Q: The target is an acyl-CoA thioester hydrolase from Bacillaceae: MHKTTSRIQIRYGETDQMGVVYHANYVIYLEIGRTDFLASLGFKYNEMEESGYVSPVLSIDVHYKKALRYGDTATVYTWLEAYDGLKMTYGYTIVNENGETAVAAKSVHLCVTREGFRPVRVRTAFPELNKAYKLVLEGDA

The starting nanobody, numbered sequentially along its chain, is: QVQLQESGGGLVQAGGSLRLSCAASGSVNGAYSMTWYRQAPGKQREWVATMQDTERPYYASSVEGRFTLSRDNAKNTVYLQMNSLKPEDTAVYYCNLKHRGEFYWGQGTQVTVSS

Computed backbone of the complex, before any changes:
Amino acid sequence: MHKTTSRIQIRYGETDQMGVVYHANYVIYLEIGRTDFLASLGFKYNEMEESGYVSPVLSIDVHYKKALRYGDTATVYTWLEAYDGLKMTYGYTIVNENGETAVAAKSVHLCVTREGFRPVRVRTAFPELNKAYKLVLEGDA
Amino acid sequence: QVQLQESGGGLVQAGGSLRLSCAASGSVNGAYSMTWYRQAPGKQREWVATMQDTERPYYASSVEGRFTLSRDNAKNTVYLQMNSLKPEDTAVYYCNLKHRGEFYWGQGTQVTVSS
């Protein structure tokens, strides 16, 4: 399985009054993981956006298991969970330094035109990304 | 057109080292990324490592800490230094290059790690 790792150093400003990472900041960590996953396939969001397309999030499903705190180092694991040519579903786990799961998550994305936000198939906008996603899934999806 | 040549495979004892090369020839200028995959007999192809352009390298967890990517831009060559080799690393290693939106594959090089 094509699964990337991203290391996150938890910052003081990401924590809340309970002394733990504020729940919304985990979504930012997912984005870091997703950006690294695309990079491991040879793709960068900014280059894709310059070609006239963007990738909005349709949904995010996040399950909070254990807290992370200022000073912790967390690891985000990211993989492609599903891909049907139109929608991409990414899978994630975020683990603490002891390997315990802090978060399990999924996110669903589209490719749309930058102007007008009209859905497009990945093979039309990015033929080589379409091939890369299919290659990643040919293993143990 | 770009052509890729893998080299550096061979037979090695467990705990040993090998250095694989993936050299690109043809019209390769500007940014490119290079990915190593491996496939053992009867198994699915497995991602090993990626060197994207000027970004940090990415490694599969099974090889992180043992394998190291490096690049020689003058030669358009990416190297995979494989240390502390295990019998489980036995496979045909393939390089894949992305350049200007196109993907290219090498023919593969055999790595065999004996116990």

A: All structures and binding effects here are a prediction model's presumably reasonable guesses, not measurements.

Q: What does T50Y+Y58I do in the nanobody's CDR2? T50 hydrogen-bonds to the target's S40 backbone, while Y58 hydrogen-bonds to its D36 and lies against A39 and S40.

A: This variant is predicted to bind far more weakly, with no reliable placement. Added bulk at 50 or the lost hydroxyl at 58 could be responsible. The starting design remains the reference, the best so far.

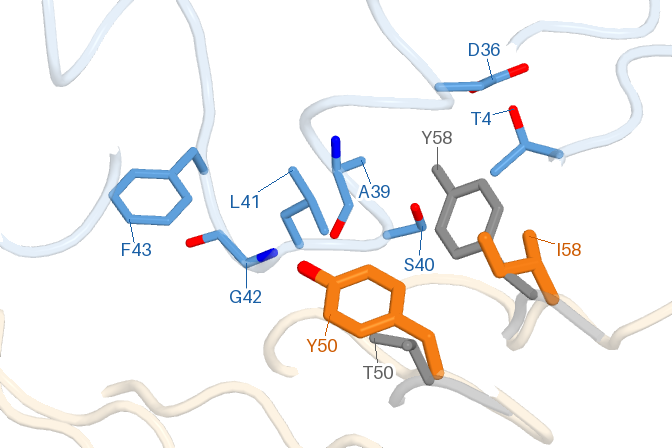
T50Y+Y58I is overlaid on the earlier pose near target D36, A39 and S40, with old side chains gray, new ones orange and target residues blue. In every panel, a dashed line is a polar contact in that particular model; the text goes by what most predictions agree on, which may be fewer bonds.

Q: And D53E, where CDR2's aspartate forms a salt bridge with target K44?

A: Predicted binding is about the same, so the reference stays. The longer glutamate makes no lasting contact, suggesting that this bridge contributes little.

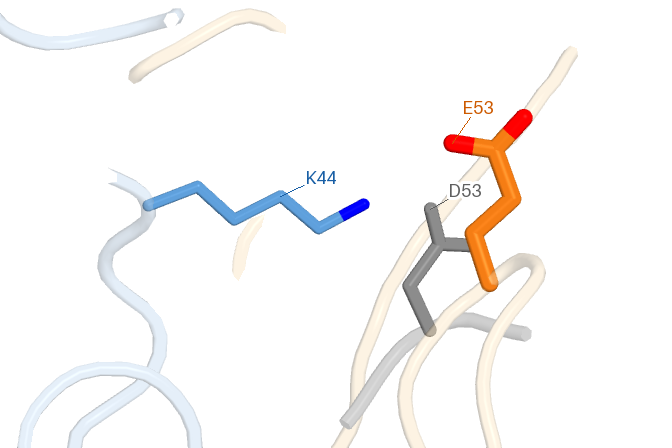
D53E is shown with target K44.

Q: CDR2's R56 pairs with target D36 and hydrogen-bonds to the target's T5 backbone. What about R56D?

A: It is expected to hurt badly and is dropped. The model cannot settle on a pose, probably because an acid facing D36 turns attraction into repulsion.

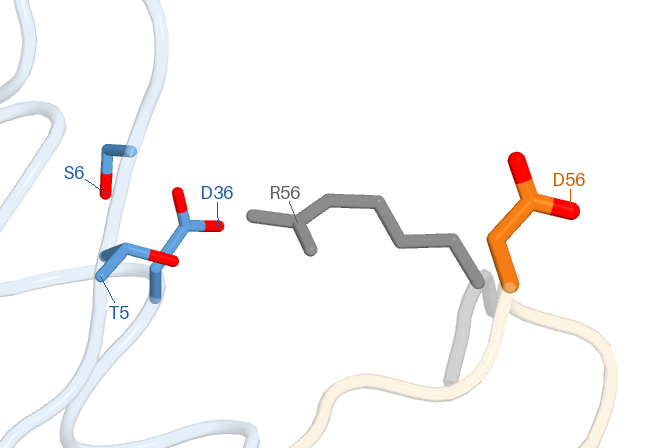
R56D is overlaid on the earlier pose beside target T5, S6 and D36.

Q: How does E102K+F103M fare in CDR3? E102 has no steady partner, and F103 rests against target F43 and E128.

A: The pair is predicted to bind more tightly and becomes the reference. K102 stays free and M103 keeps the same partners. Flexible methionine may fit better, or the charge reversal may suit nearby target acids; this variant cannot separate the two.

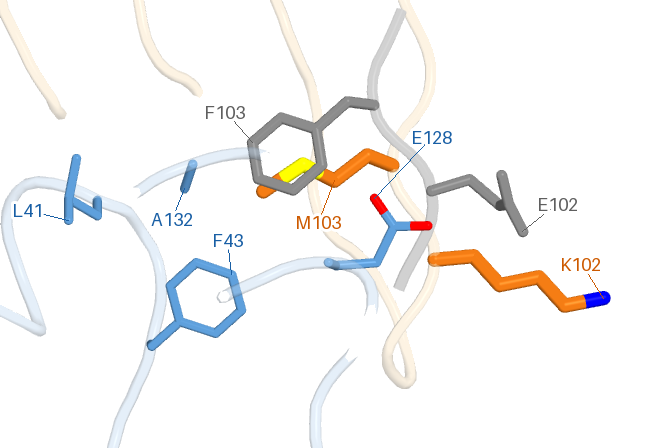
E102K+F103M is shown with target L41, F43, E128 and A132.

Q: What about K98V? This CDR3 lysine touches target G42 and F43, hydrogen-bonds to the G42 backbone and pairs with E47.

A: It is expected to help and is carried forward. Valine gives up both polar bonds but still meets G42 and F43, while the nanobody's Q44 and M103 gain target E138 and A132, respectively. A compact nonpolar group probably suits this patch, sparing the cost of partly burying a charge.

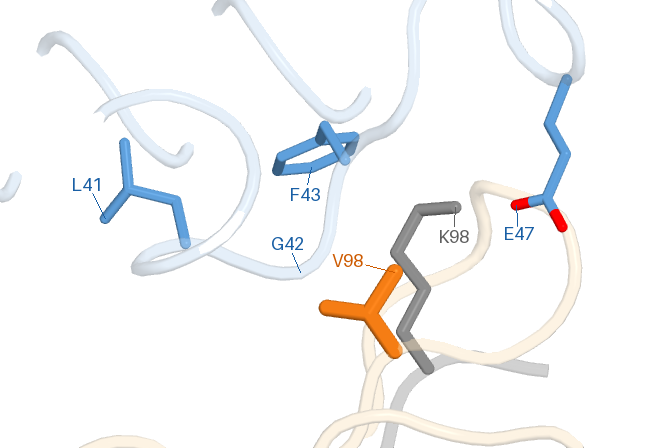
K98V is shown with target L41, G42, F43 and E47.

Q: CDR2's Q52 lies against target A39. How does Q52V compare?

A: Weaker binding is predicted, so glutamine stays. Valine still touches A39, and the contacts offer no clear explanation.

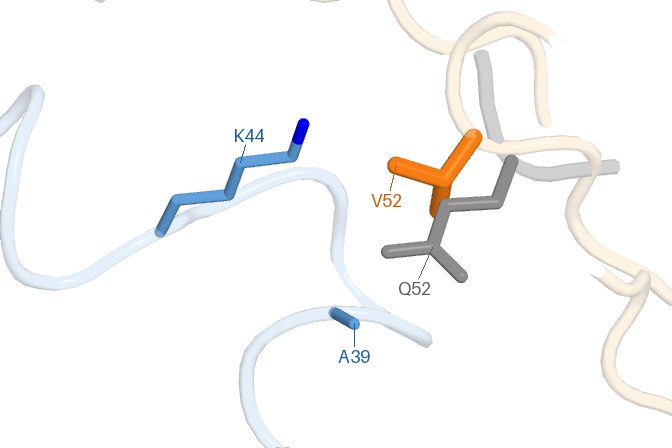
Q52V is shown with target A39 and K44.

Q: And Q52E, at that same contact with target A39?

A: It is expected to hurt greatly and is set aside. Glutamate only grazes A39, the nanobody shifts, and its Q44 loses target E138. Since the shape hardly changes, the negative charge is the likely cause.

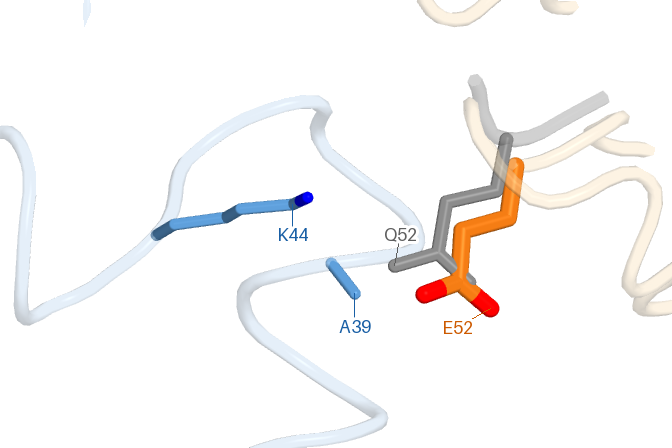
Q52E is shown with target A39 and K44.

Q: What happens with Y58E+G101Y? Y58 bonds to target D36, and CDR3's G101 just brushes target F43 and E128.

A: The variant is predicted to bind much more weakly, leaving the reference unchanged. No dependable pose emerges. Glutamate might repel D36, or tyrosine might crowd the CDR3 contact, but neither is tested alone.

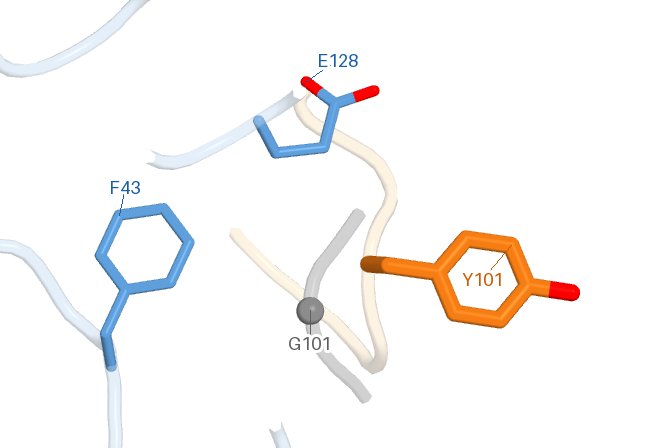
G101Y is overlaid on the earlier pose near target F43 and E128.

Q: And T50A, where threonine hydrogen-bonds to the target's S40 backbone?

A: This replacement is expected to hurt, so threonine stays. Alanine still touches S40 but has no hydroxyl for the bond, which probably explains the loss.

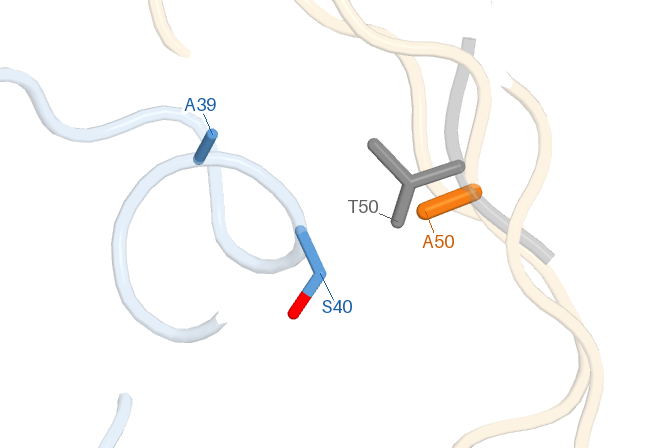
T50A is shown with target A39 and S40.

Q: V98 sits against target G42 and F43. What does V98F do?

A: Far weaker binding is predicted, and valine is retained. The ring touches F43 and E128 but leaves G42, and the nanobody's M103 loses target A132. Although its Q52 gains a hydrogen bond, phenylalanine seems too bulky here.

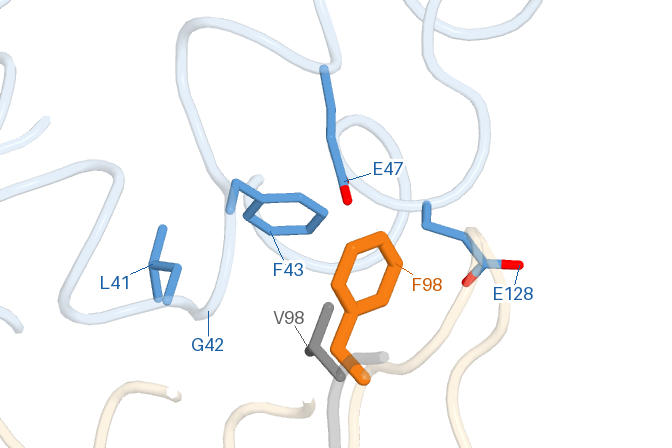
V98F is shown with target L41, G42, F43, E47 and E128.

Q: What about T54Y in CDR2, where threonine only skims target K44?

A: No real change in binding is expected, and the reference stands. Neighbors gain some contacts, but tyrosine finds no steady partner, suggesting a peripheral position.

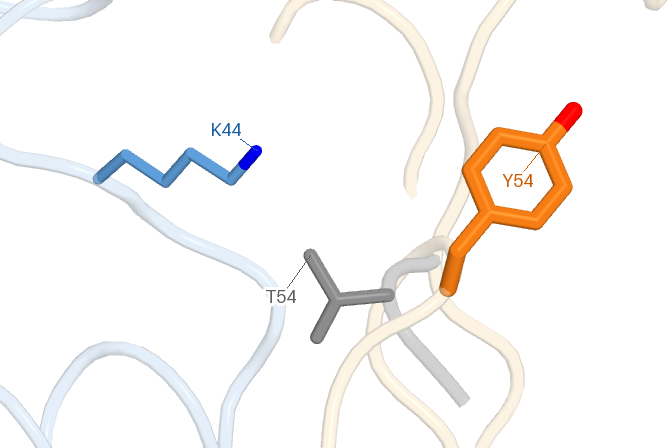
T54Y is shown with target K44.

Q: How does T50D+Y58H fare, replacing the residues that hydrogen-bond to target S40 and D36?

A: It is predicted to bind far more weakly and is discarded. Its placement is uncertain. Both new side chains are polar, but may lack the reach or bonding geometry of the originals; their separate effects are unknown.

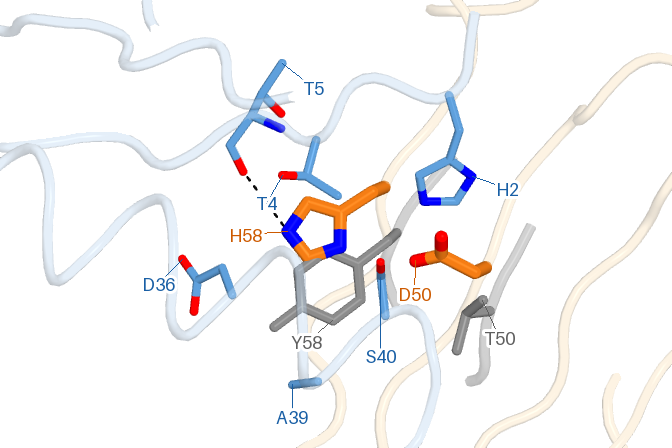
T50D+Y58H is shown with target D36, A39, S40 and neighbors.

Q: CDR1's S33 makes only faint contact with target G42. What about S33A?

A: Tighter binding is predicted, making this the new reference. Alanine settles against G42, and the nanobody's Q52 gains a hydrogen bond to the target's A39 backbone. Removing the hydroxyl may allow a closer approach.

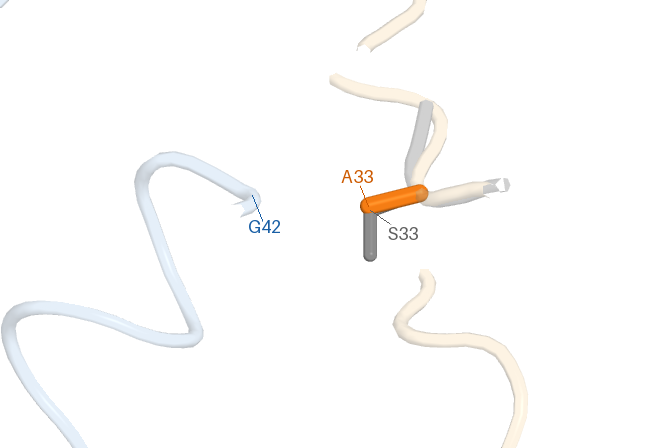
S33A is shown with target G42.

Q: And G101L, where glycine scarcely reaches target F43 and E128?

A: It is expected to help and joins the reference. Leucine contacts target F43, E47, M48 and F126, probably filling a largely hydrophobic space that glycine leaves empty. The nanobody's M103 trades target F43 for K131.

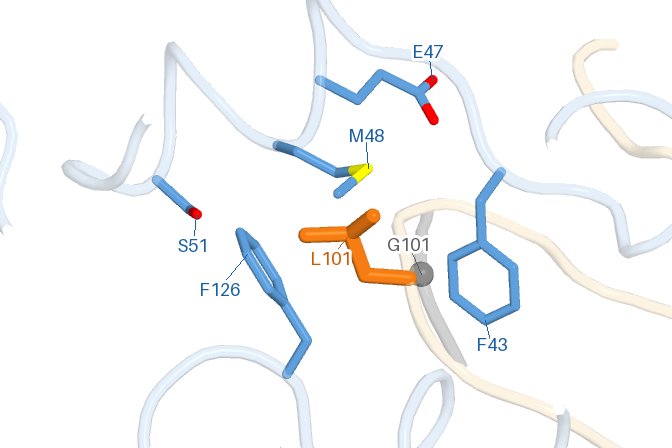
G101L is shown with target F43, E47, M48, S51 and F126.

Q: CDR1's A31 has no regular target contact. What does A31D do?

A: Predicted binding hardly moves, so alanine stays. Aspartate also finds no partner, probably facing solvent.

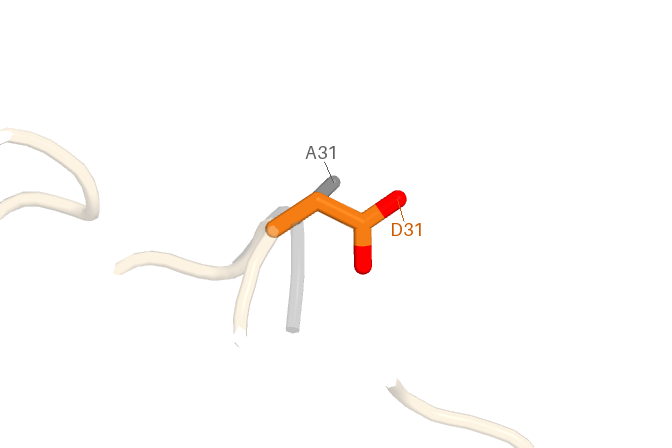
A31D is shown with no target residue close enough to draw.

Q: M103 lies against target E128 and K131. What happens on restoring phenylalanine with M103F?

A: The variant is predicted to bind more weakly, so methionine remains. The ring meets target F43, E128 and A132, but the nanobody's L101 loses target E47 and its W105 loses target L135. The rigid ring may unsettle its neighbors, supporting a role for methionine in the earlier paired gain.

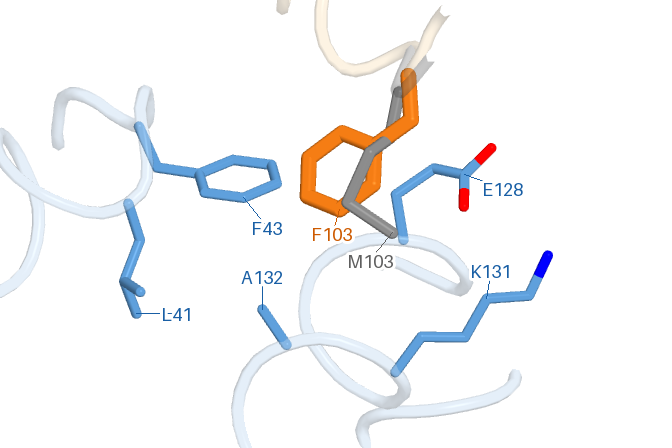
M103F is shown with target F43, E128, K131 and A132.

Q: And T50Y alone, replacing the threonine bonded to the target's S40 backbone?

A: It is expected to hurt severely and is not kept. Tyrosine touches S40 without the hydrogen bond, and the pose shifts, pulling the nanobody's A33 off target G42 and breaking the bonds from its Q52 and D53. Bulk probably compounds the lost bond.

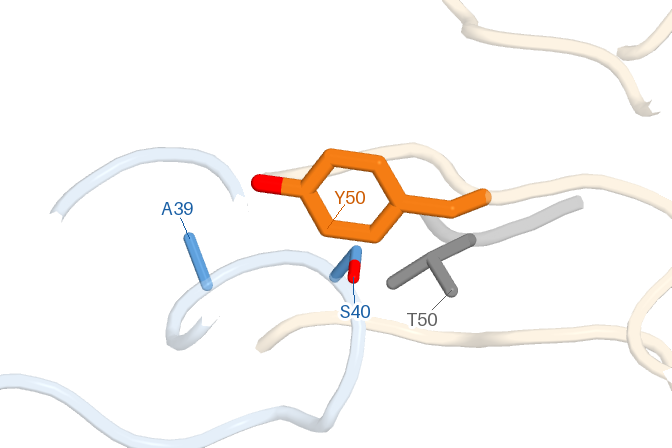
T50Y is shown with target A39 and S40.

Q: Which design comes out best?

A: The one carrying S33A+K98V+G101L+E102K+F103M, predicted to bind far more tightly than the start, with a confidently modelled interface: QVQLQESGGGLVQAGGSLRLSCAASGSVNGAYAMTWYRQAPGKQREWVATMQDTERPYYASSVEGRFTLSRDNAKNTVYLQMNSLKPEDTAVYYCNLVHRLKMYWGQGTQVTVSS

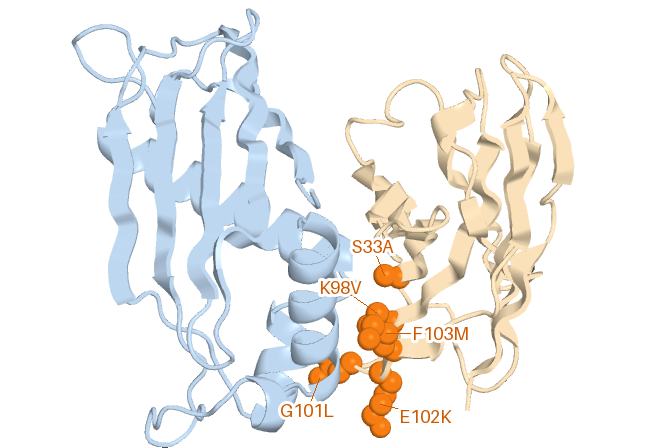
The final complex shows the target in pale blue, the nanobody in pale orange and the changed side chains as orange spheres.

Q: What does this target want from a binder?

A: The predictions favor precise polar contacts along the target's D36 to S40 helix. On the nanobody, that means a small hydroxyl-bearing threonine at 50, neutral glutamine at 52 and positive arginine at 56. Tyrosine at 58 also bonds to target D36, though it is only ever replaced in pairs.

Around target G42 and F43, they favor nonpolar side chains sized to fit: alanine at 33, valine at 98 and leucine at 101, with flexible methionine at 103 beside target E128 and K131. The nanobody's framework adds untested contacts, with Y37, R45 and W105 against target L135, and W47 against target H2 and S40.

Binder positions 31, 53 and 54 tolerate the replacements tried, and K102's own contribution is unresolved. The predictions argue against acids at 52 or 56, aromatic rings at 50, 98 or 103, and losing the hydroxyl at 50.